# Editing a minibinder against a LigA subunit domain

Our target is the extradiol ring-cleavage dioxygenase LigAB LigA subunit domain-containing protein.

Here is the target sequence: MSLNAVEKVFWEFGTDPDRIAAFRADPDGYLAPYRLEPDERDMVKRVDLKALAERGVSTLLTMMVWPMLKGPEGMPFSYLEHMNGGVMPPFPGMPPQS

And here is our starting minibinder: NSPEEIIEELKEELLEMVEDVKELSDFMKEVYKKFAKLFVKMFKKFVEDNELSEEEVKEQKKKLKDFFKEILEAAVEKAKKAQ

Structure prediction before any mutation:
């Protein structure tokens, strides 16, 4: 399995819920062991999953991480809206946007 | 059990999981079934891009089912509050 550094961060969030708390408490310290480029580190800290996916981060991992960092109660709509630039995309069967 | 067979099993299991949630309207069941299909498509691409072994696919299938179950449990709680 050949995960890039960002994907390794996200993969490991899924292994232990205490990692999310550690990341929130000290993002720079938590991310220091990963070989992240400065812009990747910034995107992870902002939870900019759309930008990371545009750089080739697996959409599976972005979808799984989103509820861990932002809460599961808005899924799937919160994730889809974020990934579509803050605008809810057409999704068959979706309720009206207002 | 090839990776493709395991992925198809996951798809069927997720669709059945959604259909079994009695608290969801038919409309919301369709929403979560579309979500399940999208999720499985993302998993299939992940398996291909990372060349996961059969054993790795089996391990991830279990984690993905737990993930989806948590999402549905959150949806059920939201539906109960709307009643």
């Amino acid at each position: 399995m050949s995960l890039n550094a960002v994907e390794k961060v996200f993969w490991e969030f899924g292994t232990d819920p205490d990692r999310i708390a550690a990341f929130r408490a000290d993002p720079d310290g938590y991310l220091a062991p990963y070989r992240l480029e400065p812009d990747e580190r910034d995107m992870v800290k902002r939870v900019d999953l759309k930008a990371l996916a545009e750089r080739g981060v697996s959409t599976l991992l972005t979808m799984m991480v989103w509820p861990m960092l932002k809460g599961p109660e808005g899924m799937p709509f919160s994730y889809l809206e974020h990934m579509n630039g803050g605008v809810m995309p057409p999704f068959p069967g979706m309720p009206p946007q207002s | 059990n090839s990776p493709e067979e395991i992925i198809e099993e996951l798809k069927e299991e997720l669709l059945e999981m959604v259909e079994d949630v009695k608290e969801l309207s038919d409309f919301m069941k369709e929403v979560y079934k579309k979500f399940a299909k999208l999720f499985v498509k993302m998993f299939k691409k992940f398996v291909e891009d990372n060349e996961l072994s059969e054993e790795e696919v089996k391990e991830q299938k279990k984690k993905l089912k737990d993930f989806f179950k948590e999402i549905l449990e959150a949806a059920v709680e939201k539906a109960k509050k709307a009643q």

Every structure and every effect on binding here is a computer prediction, and none is measured.

## Y32N, F46Y and Q60E

Put simply, Y32N, F46Y and Q60E are predicted to make this binder stick far less tightly. In the parent, our best design so far, Tyr32 on helix 2 hydrogen-bonds to the target's Met75 backbone. Binder Phe46 sits among target residues including Leu3, Trp11 and Leu60, and Gln60, on helix 3, also meets Trp11. The edited binder cannot be placed reliably. Extra polarity may suit these greasy surfaces poorly, and we keep the parent.

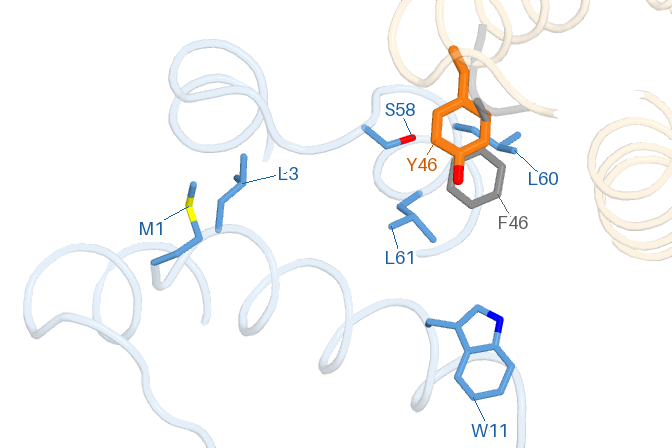
Here is F46Y, old side chain gray and new one orange, with target Met1, Leu3, Trp11, Ser58, Leu60 and Leu61 in blue. In every panel, a dashed line is a polar contact in that particular model; only those that persist from model to model count as bonds in the text.

## K34R, F46R and L52R

The design with K34R, F46R and L52R shows a large loss in predicted affinity. The parent's Lys34 lies against target Phe91 and Pro92, and its loop residue Leu52 joins Phe46 on target Met1. No dependable binding position remains. Charge in the hydrophobic site around Phe46 is a plausible cause, though we cannot separate the edits.

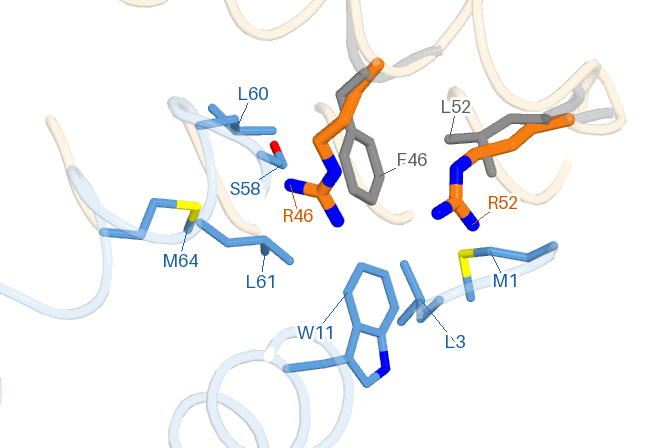
F46R and L52R are overlaid on the parent's pose, near target Met1, Leu3, Trp11 and Leu60.

## K34L, F39T and I71F

It seems that K34L, F39T and I71F are very unfavorable to predicted binding. The parent's Phe39 covers target Leu60, Met63 and Met64, while its Ile71 meets target Pro67, Pro72 and Met75. Now the docking is uncertain. Threonine may cover too little, and phenylalanine may crowd the prolines.

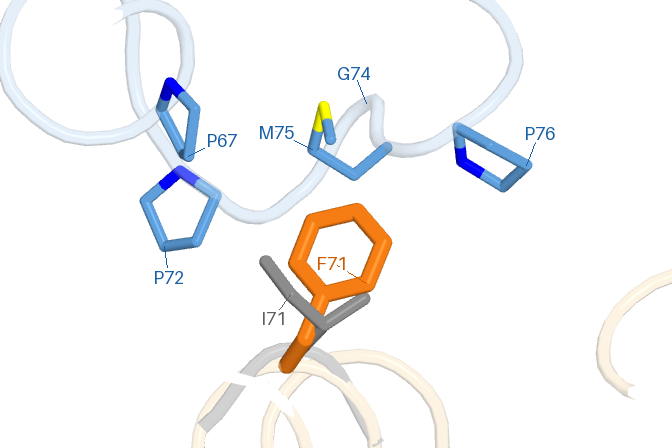
I71F is overlaid on the parent's pose, beside target Pro67, Pro72 and Met75.

## Y32R, F43N and E56D

Y32R, F43N and E56D are expected to loosen the binder's hold greatly. In the parent, Tyr32 rests on target Pro76, Phe43 rests on target Leu60, and Glu56 grazes target Met1. No convincing complex forms afterward, perhaps because polar side chains replace the aromatic rings.

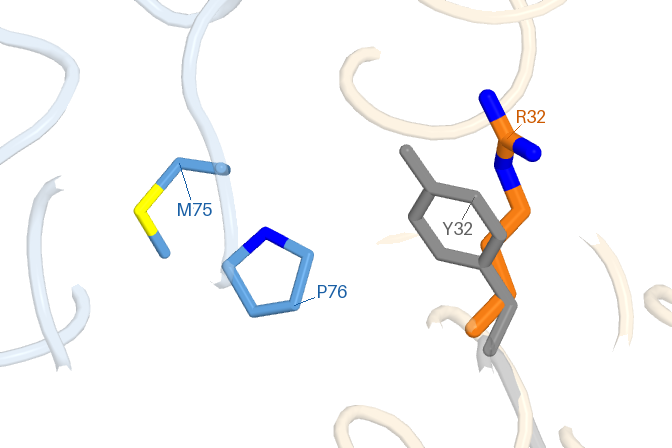
Y32R is superimposed on the parent's pose, beside target Met75 and Pro76.

## E30L

For E30L alone, we get a large loss in computed affinity. Binder Glu30, on helix 2, has no consistent target contact, yet with leucine the binder has no reliable placement. The contacts do not explain this.

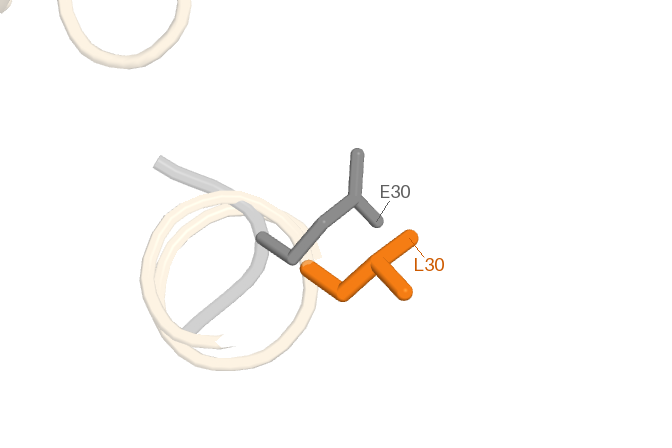
This is E30L, with no target residue close enough to draw.

## F43R, F46L and F67M

Placed in the parent, F43R, F46L and F67M look very unfavorable to modelled binding. Binder Phe43 and Phe46 share target Leu60, and binder Phe67 reaches from helix 3 to target Met63, Met64 and Pro67. Without those rings the arrangement is uncertain, suggesting that this hydrophobic stretch needs broad cover.

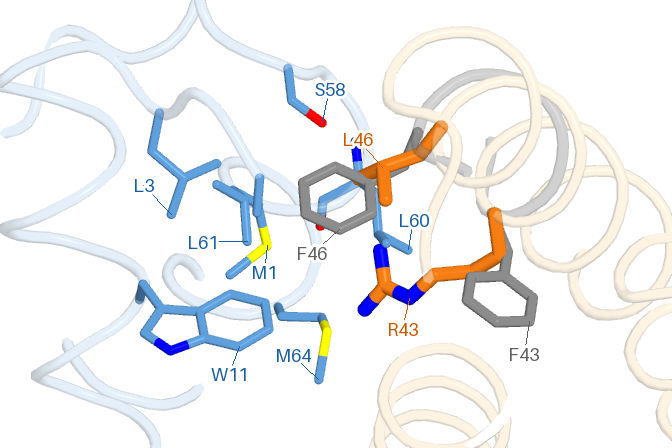
F46L and F43R are overlaid on the parent's pose, near target Trp11, Leu60, Leu61 and Met64.

## V31F

Put simply, V31F is predicted to make the binder stick far less tightly. The parent's Val31 sits against target Phe77, and the new design finds no trustworthy fit. Both side chains are hydrophobic, so size or shape is the likely trouble.

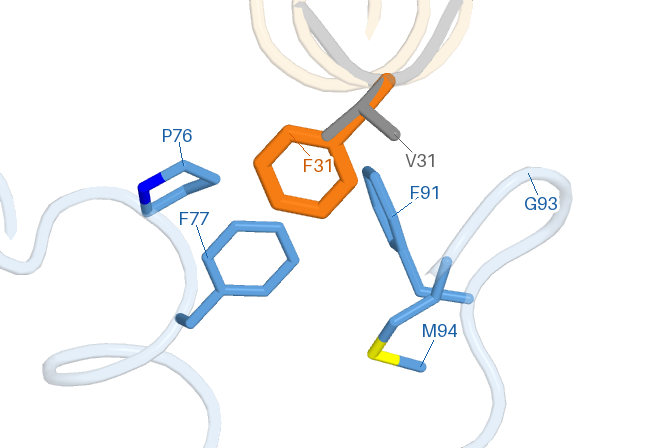
V31F is laid onto the parent's pose, among target Pro76, Phe77, Phe91, Gly93 and Met94.

## K34Q, F43V and A74E

K34Q, F43V and A74E, set against the target: a large predicted loss in affinity. The parent's small Ala74 meets target Pro72, while its Lys34 and Phe43 lie on nonpolar target side chains. The new contacts cannot be trusted. Glutamate near target Glu73 could be repelled, but it is only one suspect.

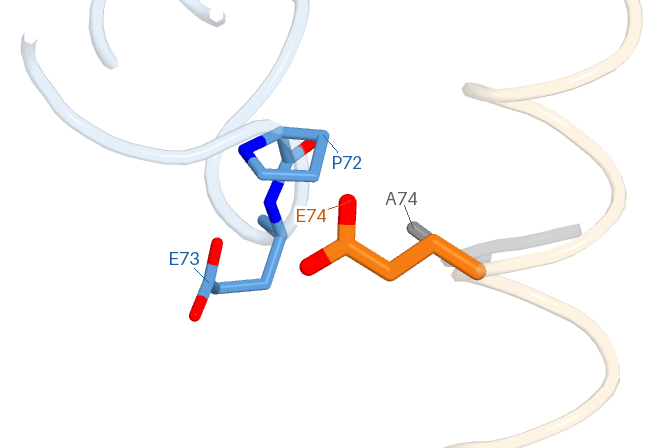
A74E is overlaid on the parent's pose, beside target Pro72 and Glu73.

## E48K

It seems that E48K is very unfavorable to predicted binding. It reverses a charge on the binder's helix 2, but neither side chain keeps contact with the target, so the contacts offer no explanation.

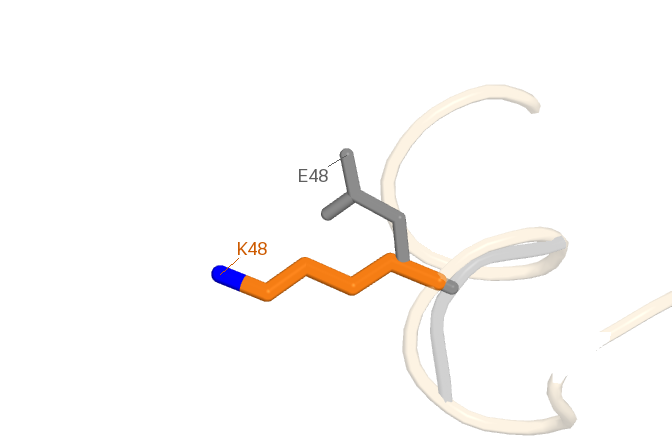
This is E48K, with no target residue within drawing range.

## Y32E

Y32E alone is expected to weaken the binder's grip sharply. Binder Tyr32 offers both a hydrogen bond to the target's Met75 backbone and a ring against Pro76. With glutamate, the docking becomes unreliable, probably because a short, charged side chain cannot do both jobs.

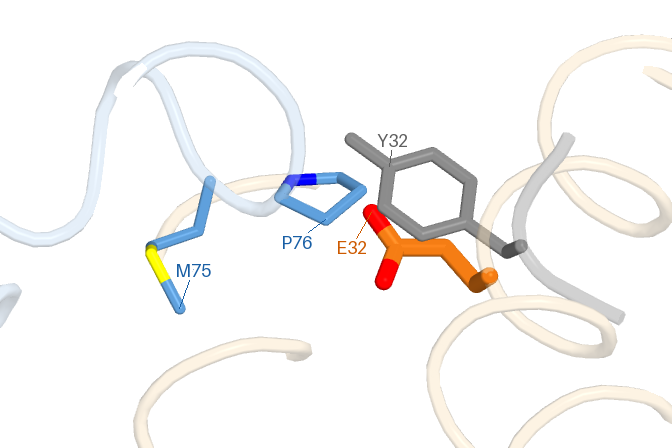
We see Y32E beside target Met75 and Pro76.

## K34L

K34L, now by itself, gives a large loss in computed affinity. The parent's lysine lies along target Phe91 and Pro92, but leucine yields no dependable complex. Apparently, being hydrophobic is not enough here.

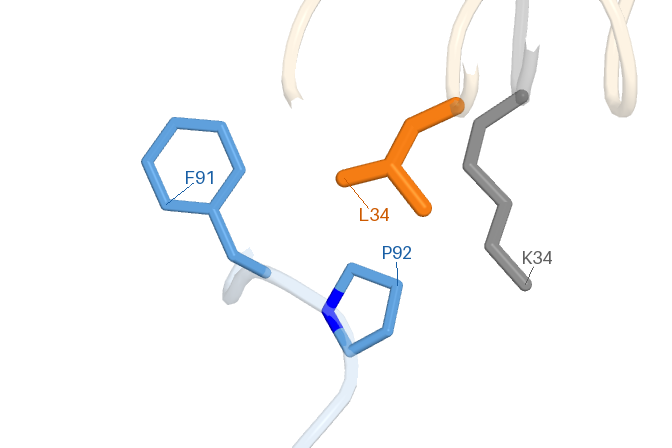
We see K34L beside target Phe91 and Pro92.

## F27E

Placed in the parent, still our starting design, F27E appears favorable to predicted binding. Binder Phe27, on helix 2, rests on target Met94 and Pro95, whereas glutamate only brushes Gly93. Elsewhere, binder Asn50 gains a hydrogen bond to the target's Ser2 backbone, and binder Phe39 leaves target Met64. The binder may be settling differently. We carry F27E forward.

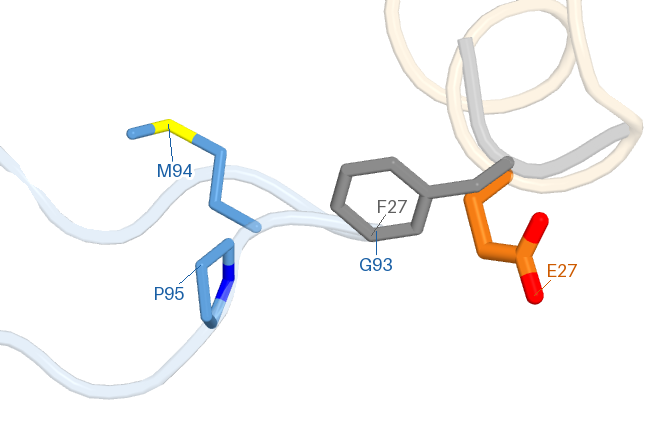
Here is F27E with target Gly93, Met94 and Pro95.

## K63R

Put simply, K63R is predicted to leave the binder sticking about as before. Binder Lys63, on helix 3, has no lasting target contact, and arginine just grazes target Trp11 and Gly14. Binder Asn50 also loses its hydrogen bond to target Ser2. We keep the parent.

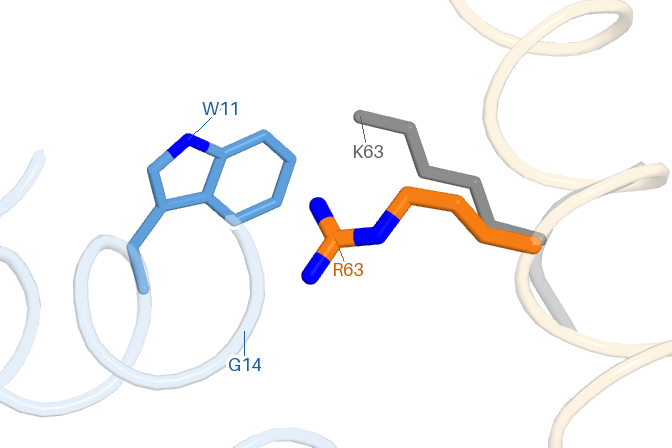
Here is K63R with target Trp11 and Gly14.

## K34E, F35Y and L52R

With K34E, F35Y and L52R, we see a large drop in predicted affinity. The parent's Phe35 sits among target Met63, Met75 and Pro76, and the new design has no secure placement. Burying a hydroxyl there may be costly, as may the changed charges beside target Phe91 and Met1.

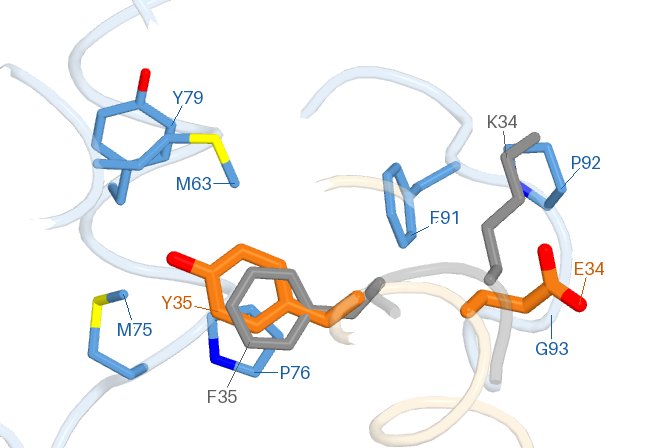
F35Y and K34E appear with target Met63, Met75, Pro76, Phe91 and Pro92.

## F39L, N50K and E70S

It seems that F39L, N50K and E70S together favor predicted binding. Binder Lys50 keeps asparagine's contacts with target Met1 and the Ser2 backbone, then adds packing against Leu3 and a salt bridge to Glu7. Binder Leu39 touches target Leu60 and Met63 more lightly than phenylalanine, and position 70 has no steady contact either way.

Meanwhile, binder Leu64 takes over from Phe43 on target Leu60, and binder Phe46 leaves target Leu3. Lysine's reach and charge are a tempting explanation, but no design isolates it. All three edits enter the parent.

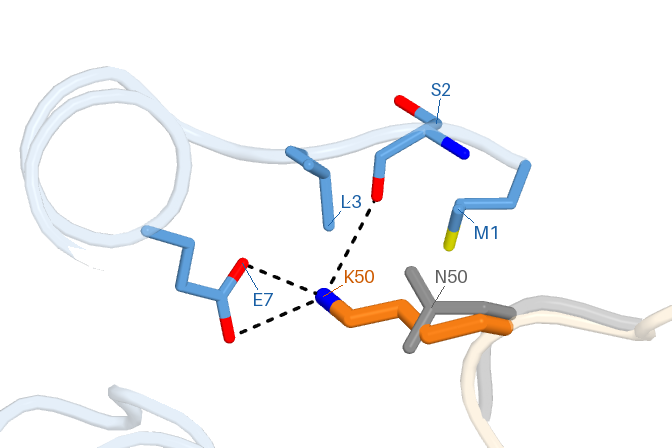
N50K appears with target Met1, Ser2, Leu3 and Glu7.

## E27D, L39E and K50R

E27D, L39E and K50R are predicted to make the binder hold far less tightly. Binder Arg50 retains the salt bridge to target Glu7 but loses lysine's packing and backbone hydrogen bond. Binder Glu39 presses a charge against target Met63, probably a poor match, and Asp27 loses glutamate's light contacts. The binder's Leu38 also leaves target Met63, and its Phe46 and Leu52 leave Met1. The salt bridge alone seems insufficient.

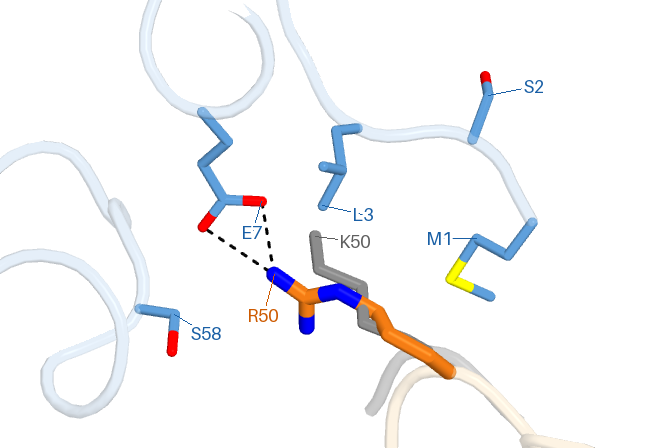
K50R appears with target Met1, Ser2, Leu3, Glu7 and Ser58.

## Y32H, F43T and L64K

Y32H, F43T and L64K, set against the target: a large computed loss in affinity. The parent's Leu64 lies on target Leu60 and Met64, while its Phe43 only skims Leu60. The new binding position is uncertain. Lysine may suit that patch badly, and histidine may miss tyrosine's hydrogen bond to target Met75.

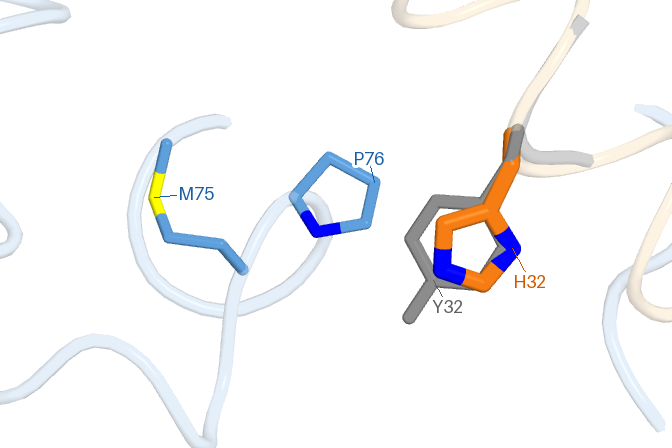
Y32H is overlaid on the parent's pose, beside target Met75 and Pro76.

## E30L, K34S and A75R

Placed in the parent, E30L, K34S and A75R appear favorable to modelled binding. Binder Ser34 keeps lysine's contacts with target Phe91 and Pro92 and adds a hydrogen bond to the Pro92 backbone. Binder Leu30 now brushes target Pro92 and Gly93, while binder position 75 still has no regular contact.

The binder's Val31 gains target Met94 and its Phe35 gains Phe91, so a small serine may let this target loop come closer. We cannot credit one edit, but notice that E30L alone is predicted to harm the starting design, so context seems to matter. We carry all three forward.

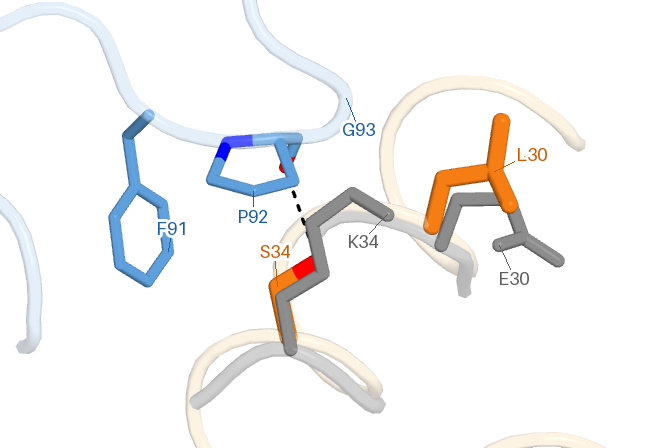
Here are K34S and E30L with target Phe91, Pro92 and Gly93.

## M42A, F43V and K78I

Put simply, M42A, F43V and K78I are predicted to make the binder stick less tightly. Binder Ala42 still meets target Thr59, Leu60 and Met63, but lacks methionine's reach to Tyr79. Binder Val43 and Ile78 firm up light contacts with target Leu60 and Glu73, respectively. Despite other new packing, binder Ser34 loses its hydrogen bond, Phe35 loses target Phe91, and Leu38 loses target Met63. Those losses may outweigh the gains, and we keep the parent.

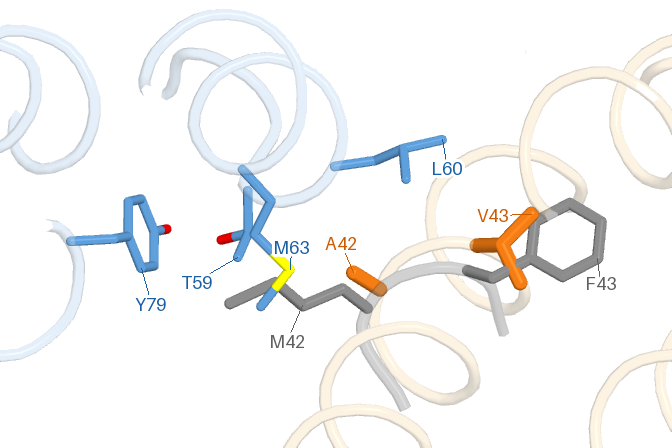
Here are M42A and F43V with target Thr59, Leu60, Met63 and Tyr79.

## F27E, E30L, K34S, F39L, N50K, E70S and A75R together

These edits make our best design, predicted to bind far better than the start, with a confidently modelled interface.

Its sequence is: NSPEEIIEELKEELLEMVEDVKELSDEMKLVYKSFAKLLVKMFKKFVEDKELSEEEVKEQKKKLKDFFKSILEARVEKAKKAQ

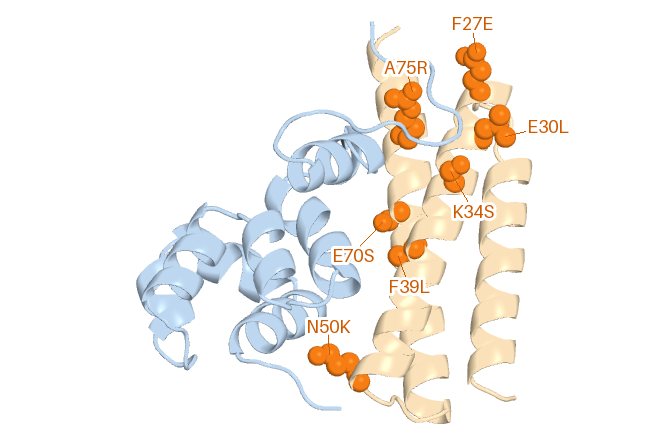
The whole final complex shows the target in pale blue, the binder in pale orange, and side chains changed from the start as orange spheres.

So what does this target want? The predictions favor a hydrophobic face on the binder's helix 2. Phe35, Leu38, Leu39 and Met42 gather around target Met63, and binder Phe46 sits against target Trp11, Leu60 and Leu61. From helix 3, binder Leu64 and Phe67 cover target Met64, with Ile71 on target Met75 and Ala74 on Pro72. Support for these comes from modelled contacts and, for most, combined edits.

Around that face, the predictions favor a compact Val31 against target Phe77, Tyr32 bonding to the target's Met75 backbone, and glutamate over phenylalanine at binder position 27. Alongside their companion edits, they also favor a small hydrogen-bond donor at 34 for the target's Pro92 backbone, and lysine at 50 for target Ser2 and Glu7.

They argue against a bulky ring at binder position 31, glutamate at 32, leucine at 34, and combinations that put charge into the hydrophobic face. And given E48K, even a position without steady target contact deserves checking before we change it.